# Shaping a nanobody against the RGS domain of human RGS20

Our target was the RGS domain of human Regulator of G-protein signaling 20. The site we will look at combined an exposed loop with neighboring helices, and the binder was a nanobody of 122 residues.

Target sequence: SFDKLMVTPAGRNAFREFLRTEFSEENMLFWMACEELKKEANKNIIEEKARIIYEDYISILSPKEVSLDSRVREVINRNMVEPSQHIFDDAQLQIYTLMHRDSYPRFMNSAVYKDLL

Starting nanobody: QVQLVESGGALVQPGGSLRLSCAASGFTFSEGVMRWYRQAPGKEREWVATIILSDGETAYEDSVKGRFTISRDDARNTVYLQMNSLKPEDTAVYYCAKVTYDYGLLRKTLSWGQGTQVTVSS

In silico complex, binder last:
């Protein structure tokens, strides 16, 4: 299942390789960066990582920006004044759902997936 | 339907300059997000520059900052890449791209031009 794929290093690496072939690897990179942010407890590190994630994945100037609905983007923009470790939780869920619905079915039919089995 | 046509690629000497053009149609130009990419032989296509057409904000890949400038001509629906101080490492096919956001599918897609060849050699 997609959930099982995403919890293993081998599964994530294979799926990330597949996403690279479709120019959508940023979705996986964003999801992984958000997972790391949730583990942080130091307020200074949280703020630093949140700003890096924003510049790399949220800003439309970035080539690695992910597609988010305007409401989720607007909430992130307001909360960047004082970001928490959970600032991207809604966005992360949207990207996870997108990957599961859109990219995962094609991955299961790919050579990368078959080599993983 | 988004259509992008690049032009201006040429053979130039190191240190030379070149301006690429990307004529765009099929979307509201003033609302577009446009990018230049390049692909050297045997390498993956890499991002070069972005412009947000509504307000003119730009961003550049580190190796081209100070040498390349992305710009636009709203009257002609055209995006440019001015390339100065060209180096052999800049040799590549250069592609114009338009980012389209699909609200219904929560998806970002890129529409590509056919590319224009830039060769920097003695």
């Amino acid at each position: 299942s997609f959930d099982k794929l995403m919890v293993t290093p081998a599964g994530r690496n294979a799926f990330r390789e597949f996403l690279r072939t479709e120019f959508s690897e940023e979705n996986m990179l964003f999801w992984m960066a958000c997972e790391e942010l949730k583990k942080e407890a130091n307020k200074n590190i949280i703020e630093e990582k949140a700003r890096i994630i924003y510049e790399d994945y949220i800003s439309i100037l970035s080539p690695k920006e992910v597609s988010l609905d305007s409401r989720v983007r607007e909430v992130i923009n307001r909360n960047m004044v004082e970001p928490s470790q959970h600032i991207f939780d809604d966005a992360q869920l949207q990207i996870y759902t997108l990957m599961h619905r859109d990219s995962y079915p094609r991955f299961m039919n790919s050579a990368v997936y078959k080599d993983l089995l | 339907q988004v259509q992008l046509v690049e032009s201006g690629g040429a053979l130039v000497q190191p240190g030379g300059s070149l301006r690429l053009s990307c004529a765009a149609s099929g979307f509201t130009f003033s609302e577009g997000v446009m990018r230049w990419y390049r692909q050297a032989p045997g390498k993956e296509r890499e991002w070069v520059a972005t412009i947000i057409l509504s307000d003119g904000e730009t961003a550049y890949e580190d190796s081209v900052k100070g040498r390349f400038t992305i710009s636009r001509d709203d009257a002609r629906n055209t995006v440019y890449l001015q390339m100065n101080s060209l180096k052999p490492e800049d040799t590549a096919v250069y592609y114009c791209a338009k980012v389209t956001y699909d609200y219904g599918l929560l998806r970002k897609t890129l529409s590509w031009g056919q590319g224009t060849q830039v060769t920097v050699s003695s």

On the target, the loop presented I60 through E65 along with S67, and the helices contributed E26, L98, D102 and R106. Numbering runs sequentially along each chain and follows no antibody scheme. All structures were predicted, and the binding outcomes were computed from them rather than measured. Each candidate was built on the best design so far and compared with it.

## A59->W and L105->W

We begin with two substitutions to tryptophan. The binder's A59, in CDR2, rested against target L61, while L105, in CDR3, only grazed target L98 and R101.

This variant was predicted to bind less tightly than the starting design. It had no reliable pose. Added bulk may have crowded the interface, but we cannot say at which position.

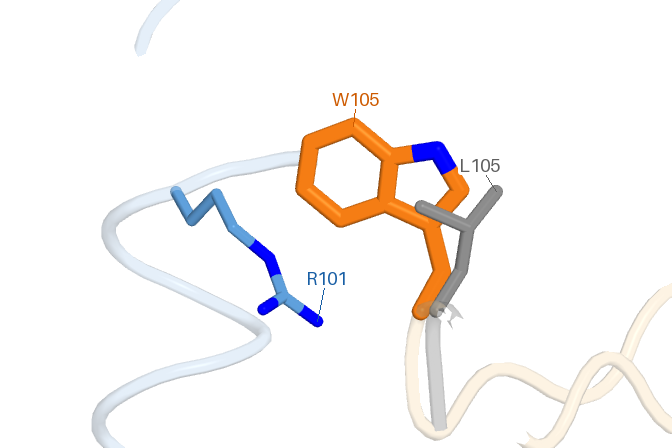
L105->W beside target R101, with the old side chain gray, the new one orange and the target's residues blue. In every panel, a dashed line is a polar contact in that particular model; the text counts only contacts that most of the models share.

## T50->Y

In CDR2, T50 lay against target L61 and hydrogen-bonded to its backbone. With T50->Y, the prediction was that the binder may well bind less avidly.

The new contacts could not be placed with confidence. Tyrosine also has a hydroxyl, but holds it much farther out, probably too far to preserve that close backbone bond.

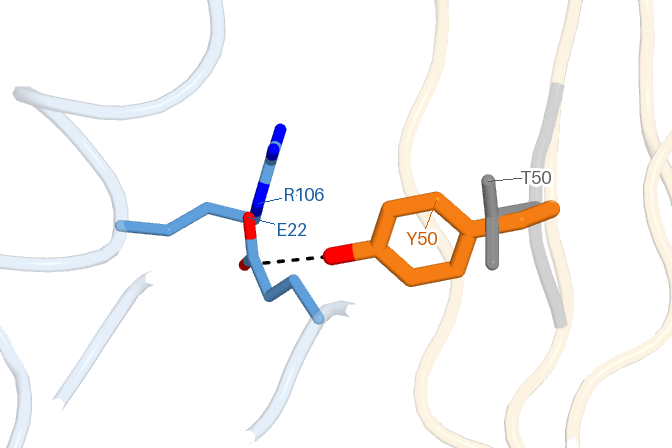
T50->Y, with the old binder laid onto the new pose and target E22 and R106 drawn.

## L106->Q

The binder's L106, in CDR3, leaned on target D69. For the L106->Q variant, expected binding was on par with the starting design's, so the substitution was not kept.

Glutamine hydrogen-bonded to the backbone of target S67, and binder Y103 met target L68. Binder K108 gained a backbone bond to target P63 as R35 lost one, and K108 gave up its salt bridge to target E26. Gains and losses seem to have cancelled.

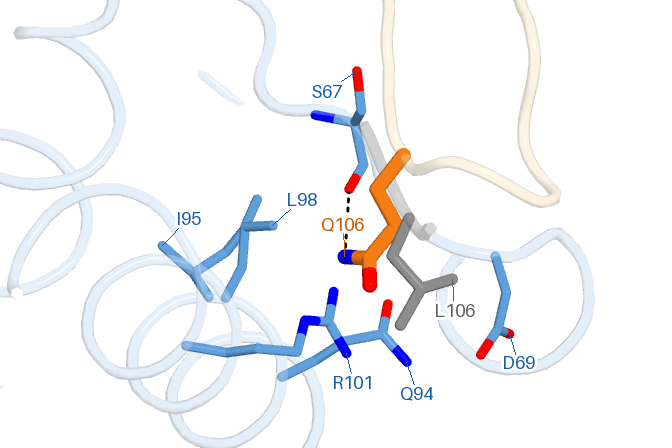
L106->Q among target S67, D69, Q94, I95, L98 and R101.

## I52->M and Y101->F

Here, I52 in CDR2 sat against target I60 and L61, and Y101 in CDR3 touched and hydrogen-bonded to target E65. Applied together, I52->M and Y101->F were predicted to disfavor binding.

No dependable pose emerged. Phenylalanine lacks the hydroxyl for that hydrogen bond, and the longer methionine may have fitted poorly. Either substitution, or both, could have been responsible.

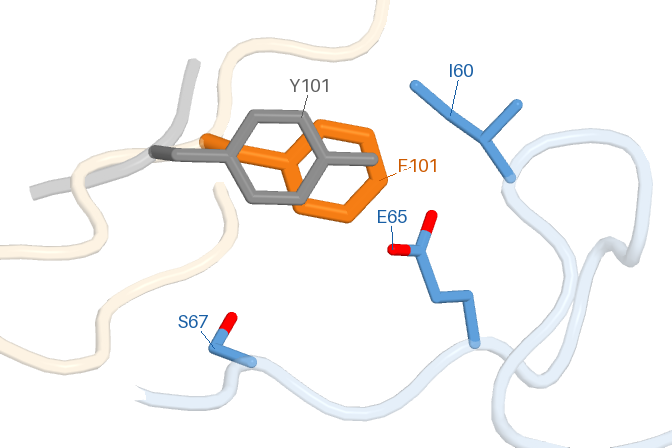
Y101->F with target I60, E65 and S67.

## K108->N

K108, in CDR3, formed a salt bridge with target E26 and a hydrogen bond to the backbone of target E65. The K108->N variant was computed to bind less tightly than the best design so far.

Its placement was uncertain. A plausible reading is that short, polar asparagine gave up lysine's contacts and offered little in return.

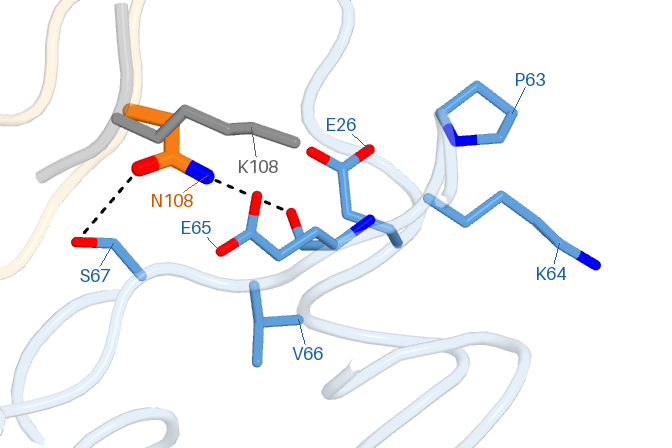
K108->N with target E26 and the loop from P63 to S67.

## K108->S

The next candidate put serine in place of that same lysine, the link to target E26 and E65. With K108->S, the modelling suggested, the binder may well hold the target less avidly.

Again there was no trustworthy pose. Serine is smaller still, and probably could neither reach lysine's partners nor cover the loop surface.

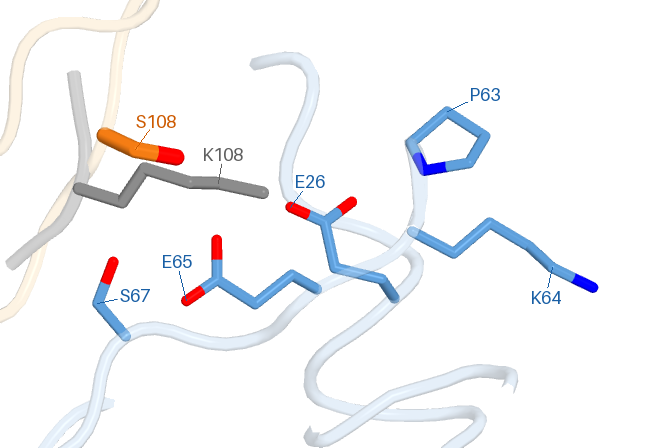
K108->S with target E26, P63, K64, E65 and S67.

## E57->L

Back in CDR2, E57 rested on target L61. For the E57->L variant, binding was expected to match that of the best design so far, which remained the starting nanobody.

Leucine against leucine might sound attractive, but the pose was too uncertain to show such a contact or to explain the tie.

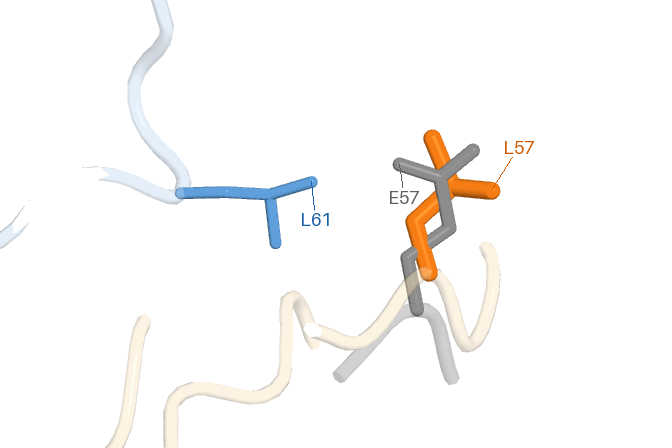
E57->L beside target L61.

## T58->A and L106->G

This candidate trimmed two binder side chains: T58 in CDR2, which just brushed target L61, and L106 in CDR3, which lay against target D69. Together, T58->A and L106->G favored binding in the prediction, and both were carried forward.

A58 still only brushed L61, and G106 lightly touched target S67, L98 and R101. These faint contacts do not explain the gain. Glycine may have let CDR3 settle differently, but neither substitution was tested alone.

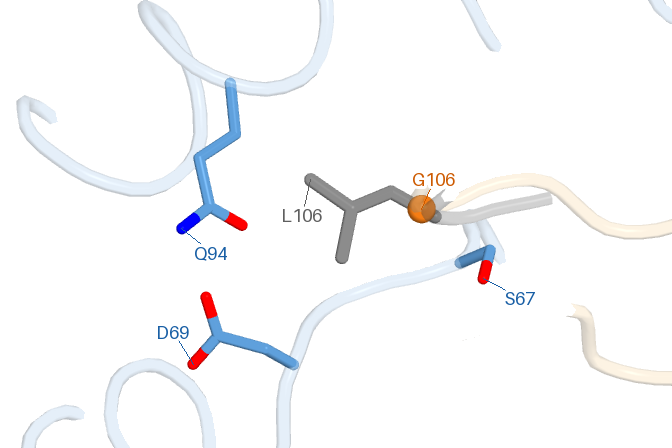
L106->G with target S67, D69 and Q94.

## L105->E

In this updated design, the backbone of L105 in CDR3 hydrogen-bonded to target R101. The L105->E variant was predicted to bind about as tightly as the best design so far, and leucine stayed.

The bond survived, as a backbone bond can when the side chain changes, but glutamate made no salt bridge with that arginine. Binder R107 lost its packing against target L98 and D102, and binder W112 left target F23, apparently at little net cost.

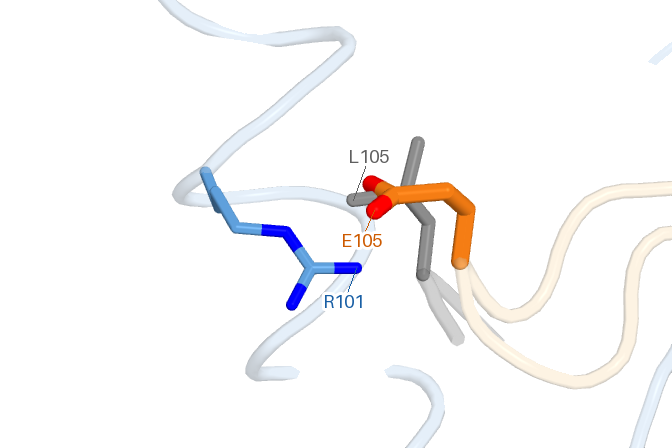
L105->E beside target R101.

## Y101->R

Now consider the binder's Y101, which lay against target E65 and hydrogen-bonded to it. With Y101->R, the prediction was that the binder may well bind more avidly, and this became the best design so far.

Arginine formed a salt bridge with target E65 and a hydrogen bond to target S67. It also came near the positive charge of target R73, but the new pairings presumably outweighed that repulsion.

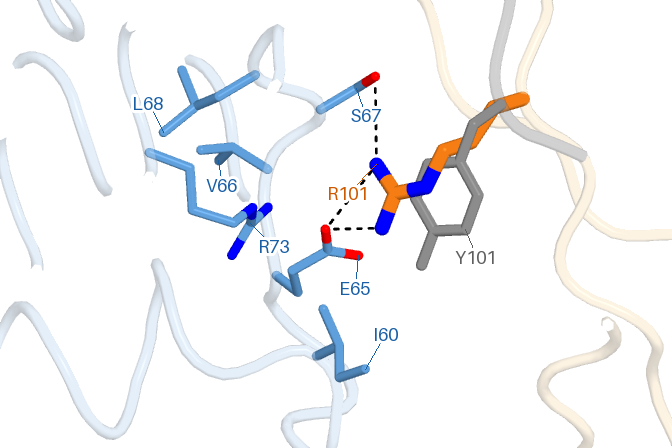
Y101->R with target I60, E65, V66, S67, L68 and R73.

## R35->I

In CDR1, R35 hydrogen-bonded to the backbone of target S62 and P63 and pressed against the proline. Applied to the best design so far, R35->I was computed to disfavor binding by a large margin.

No convincing pose remained. Isoleucine's side chain cannot donate hydrogen bonds, so the substitution probably removed a central anchor on the loop.

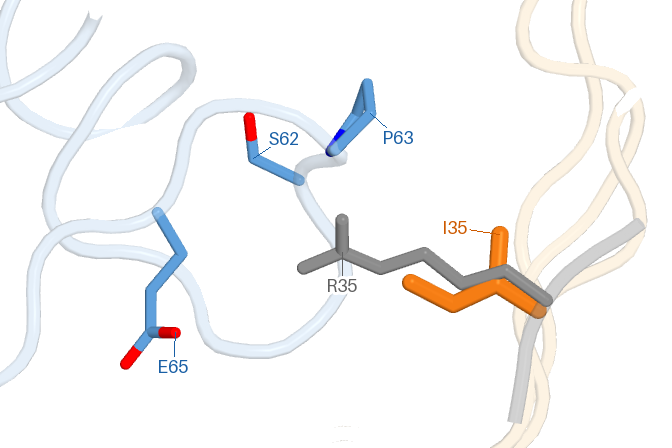
R35->I with target S62, P63 and E65.

## K108->I

Binder K108 still paired with target E26 and the backbone of E65. Its isoleucine variant was predicted to bind about as tightly as the best design so far, so lysine was retained.

I108 nestled against target E65 and S67. Binder R101 added packing against target I60 and E65 and a bond to the I60 backbone. Meanwhile, binder R35 and G106 lost hydrogen bonds to target P63 and S67 respectively, and R107 lost packing against target D102. The E26 salt bridge thus looked replaceable, perhaps by packing that asparagine and serine could not supply, although those were tried on an earlier design.

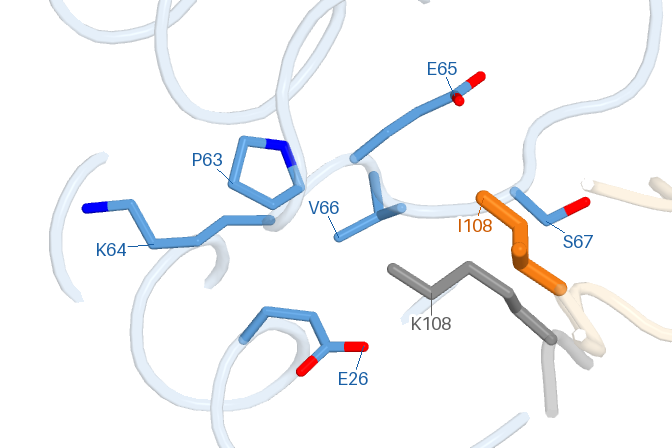
K108->I with target E26 and the loop from P63 to S67.

## L110->V

L110, in CDR3, had no consistent contact with the target. With L110->V, the modelling indicated, the binder may well bind less avidly.

Valine touched target F23, binder V33 met target I60, and binder R101 engaged target E65 further while leaving target R73. However, the backbones of binder L105 and G106 lost their hydrogen bonds to target R101 and S67. Leucine may have helped to hold CDR3 in shape.

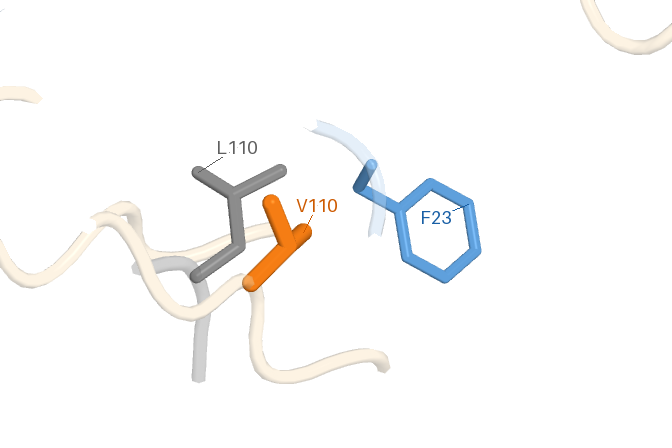
L110->V beside target F23.

## I52->A

In CDR2, I52 still rested against target I60 and L61. For the I52->A variant, expected binding was stronger than that of the best design so far, and the substitution was kept.

Alanine only skimmed those two residues, but binder V33 now met target I60 and binder R101 settled against target S67. Binder L105 lost its backbone bond to target R101. The smaller side chain may have made room for its neighbors to fit the loop better.

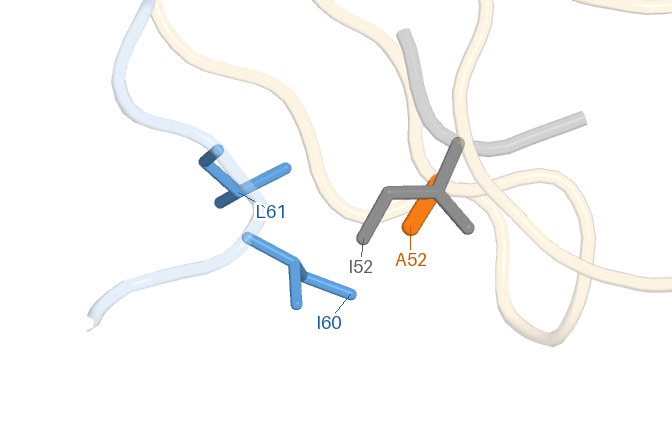
I52->A with target I60 and L61.

## I52->A, T58->A, Y101->R and L106->G together

The best design overall carried these four substitutions. It was predicted to bind far better than the starting nanobody, with moderate confidence in its modelled interface.

Final nanobody: QVQLVESGGALVQPGGSLRLSCAASGFTFSEGVMRWYRQAPGKEREWVATIALSDGEAAYEDSVKGRFTISRDDARNTVYLQMNSLKPEDTAVYYCAKVTRDYGLGRKTLSWGQGTQVTVSS

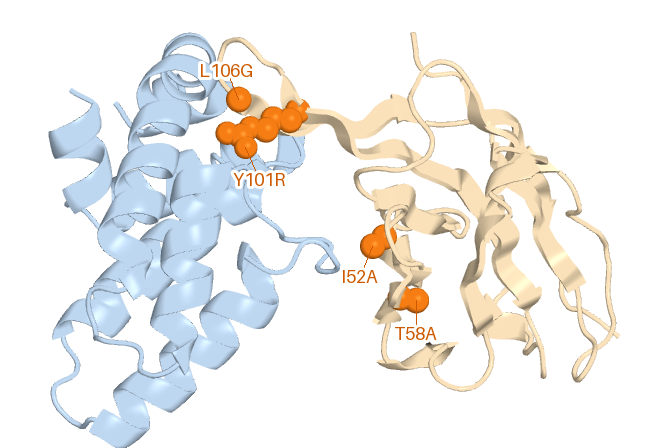
The whole final complex, with the target pale blue, the binder pale orange and the side chains that differ from the start shown as orange spheres.

So what did this target want? The predictions favored hydrogen bonds to the backbone of its exposed loop: from binder R35 to target S62 and P63, and from a compact T50 to target L61. Around these, binder V33 covered target I60, framework W47 covered P63, and binder E57 and A59 met L61. At position 52, alanine was preferred to isoleucine.

In CDR3, the favored design set long, positive side chains against the target's acids, pairing binder R101 with E65, R107 with D102 and K108 with E26. R107 was never varied and also lay near the like-charged target R106, while position 108 tolerated hydrophobic isoleucine. Binder L105 rested on target D102, and the G106 backbone bonded to target S67, though glycine's benefit was never separated from that of A58.

The predictions argued most strongly against trading R35 for isoleucine. They also disfavored tyrosine at 50, short polar residues at 108, valine at 110, tryptophans at 59 and 105 together, and methionine at 52 paired with phenylalanine at 101. Overall, they favored a binder that kept its backbone anchors, stayed compact beside target I60 and L61, and met the nearby acids with positive charge.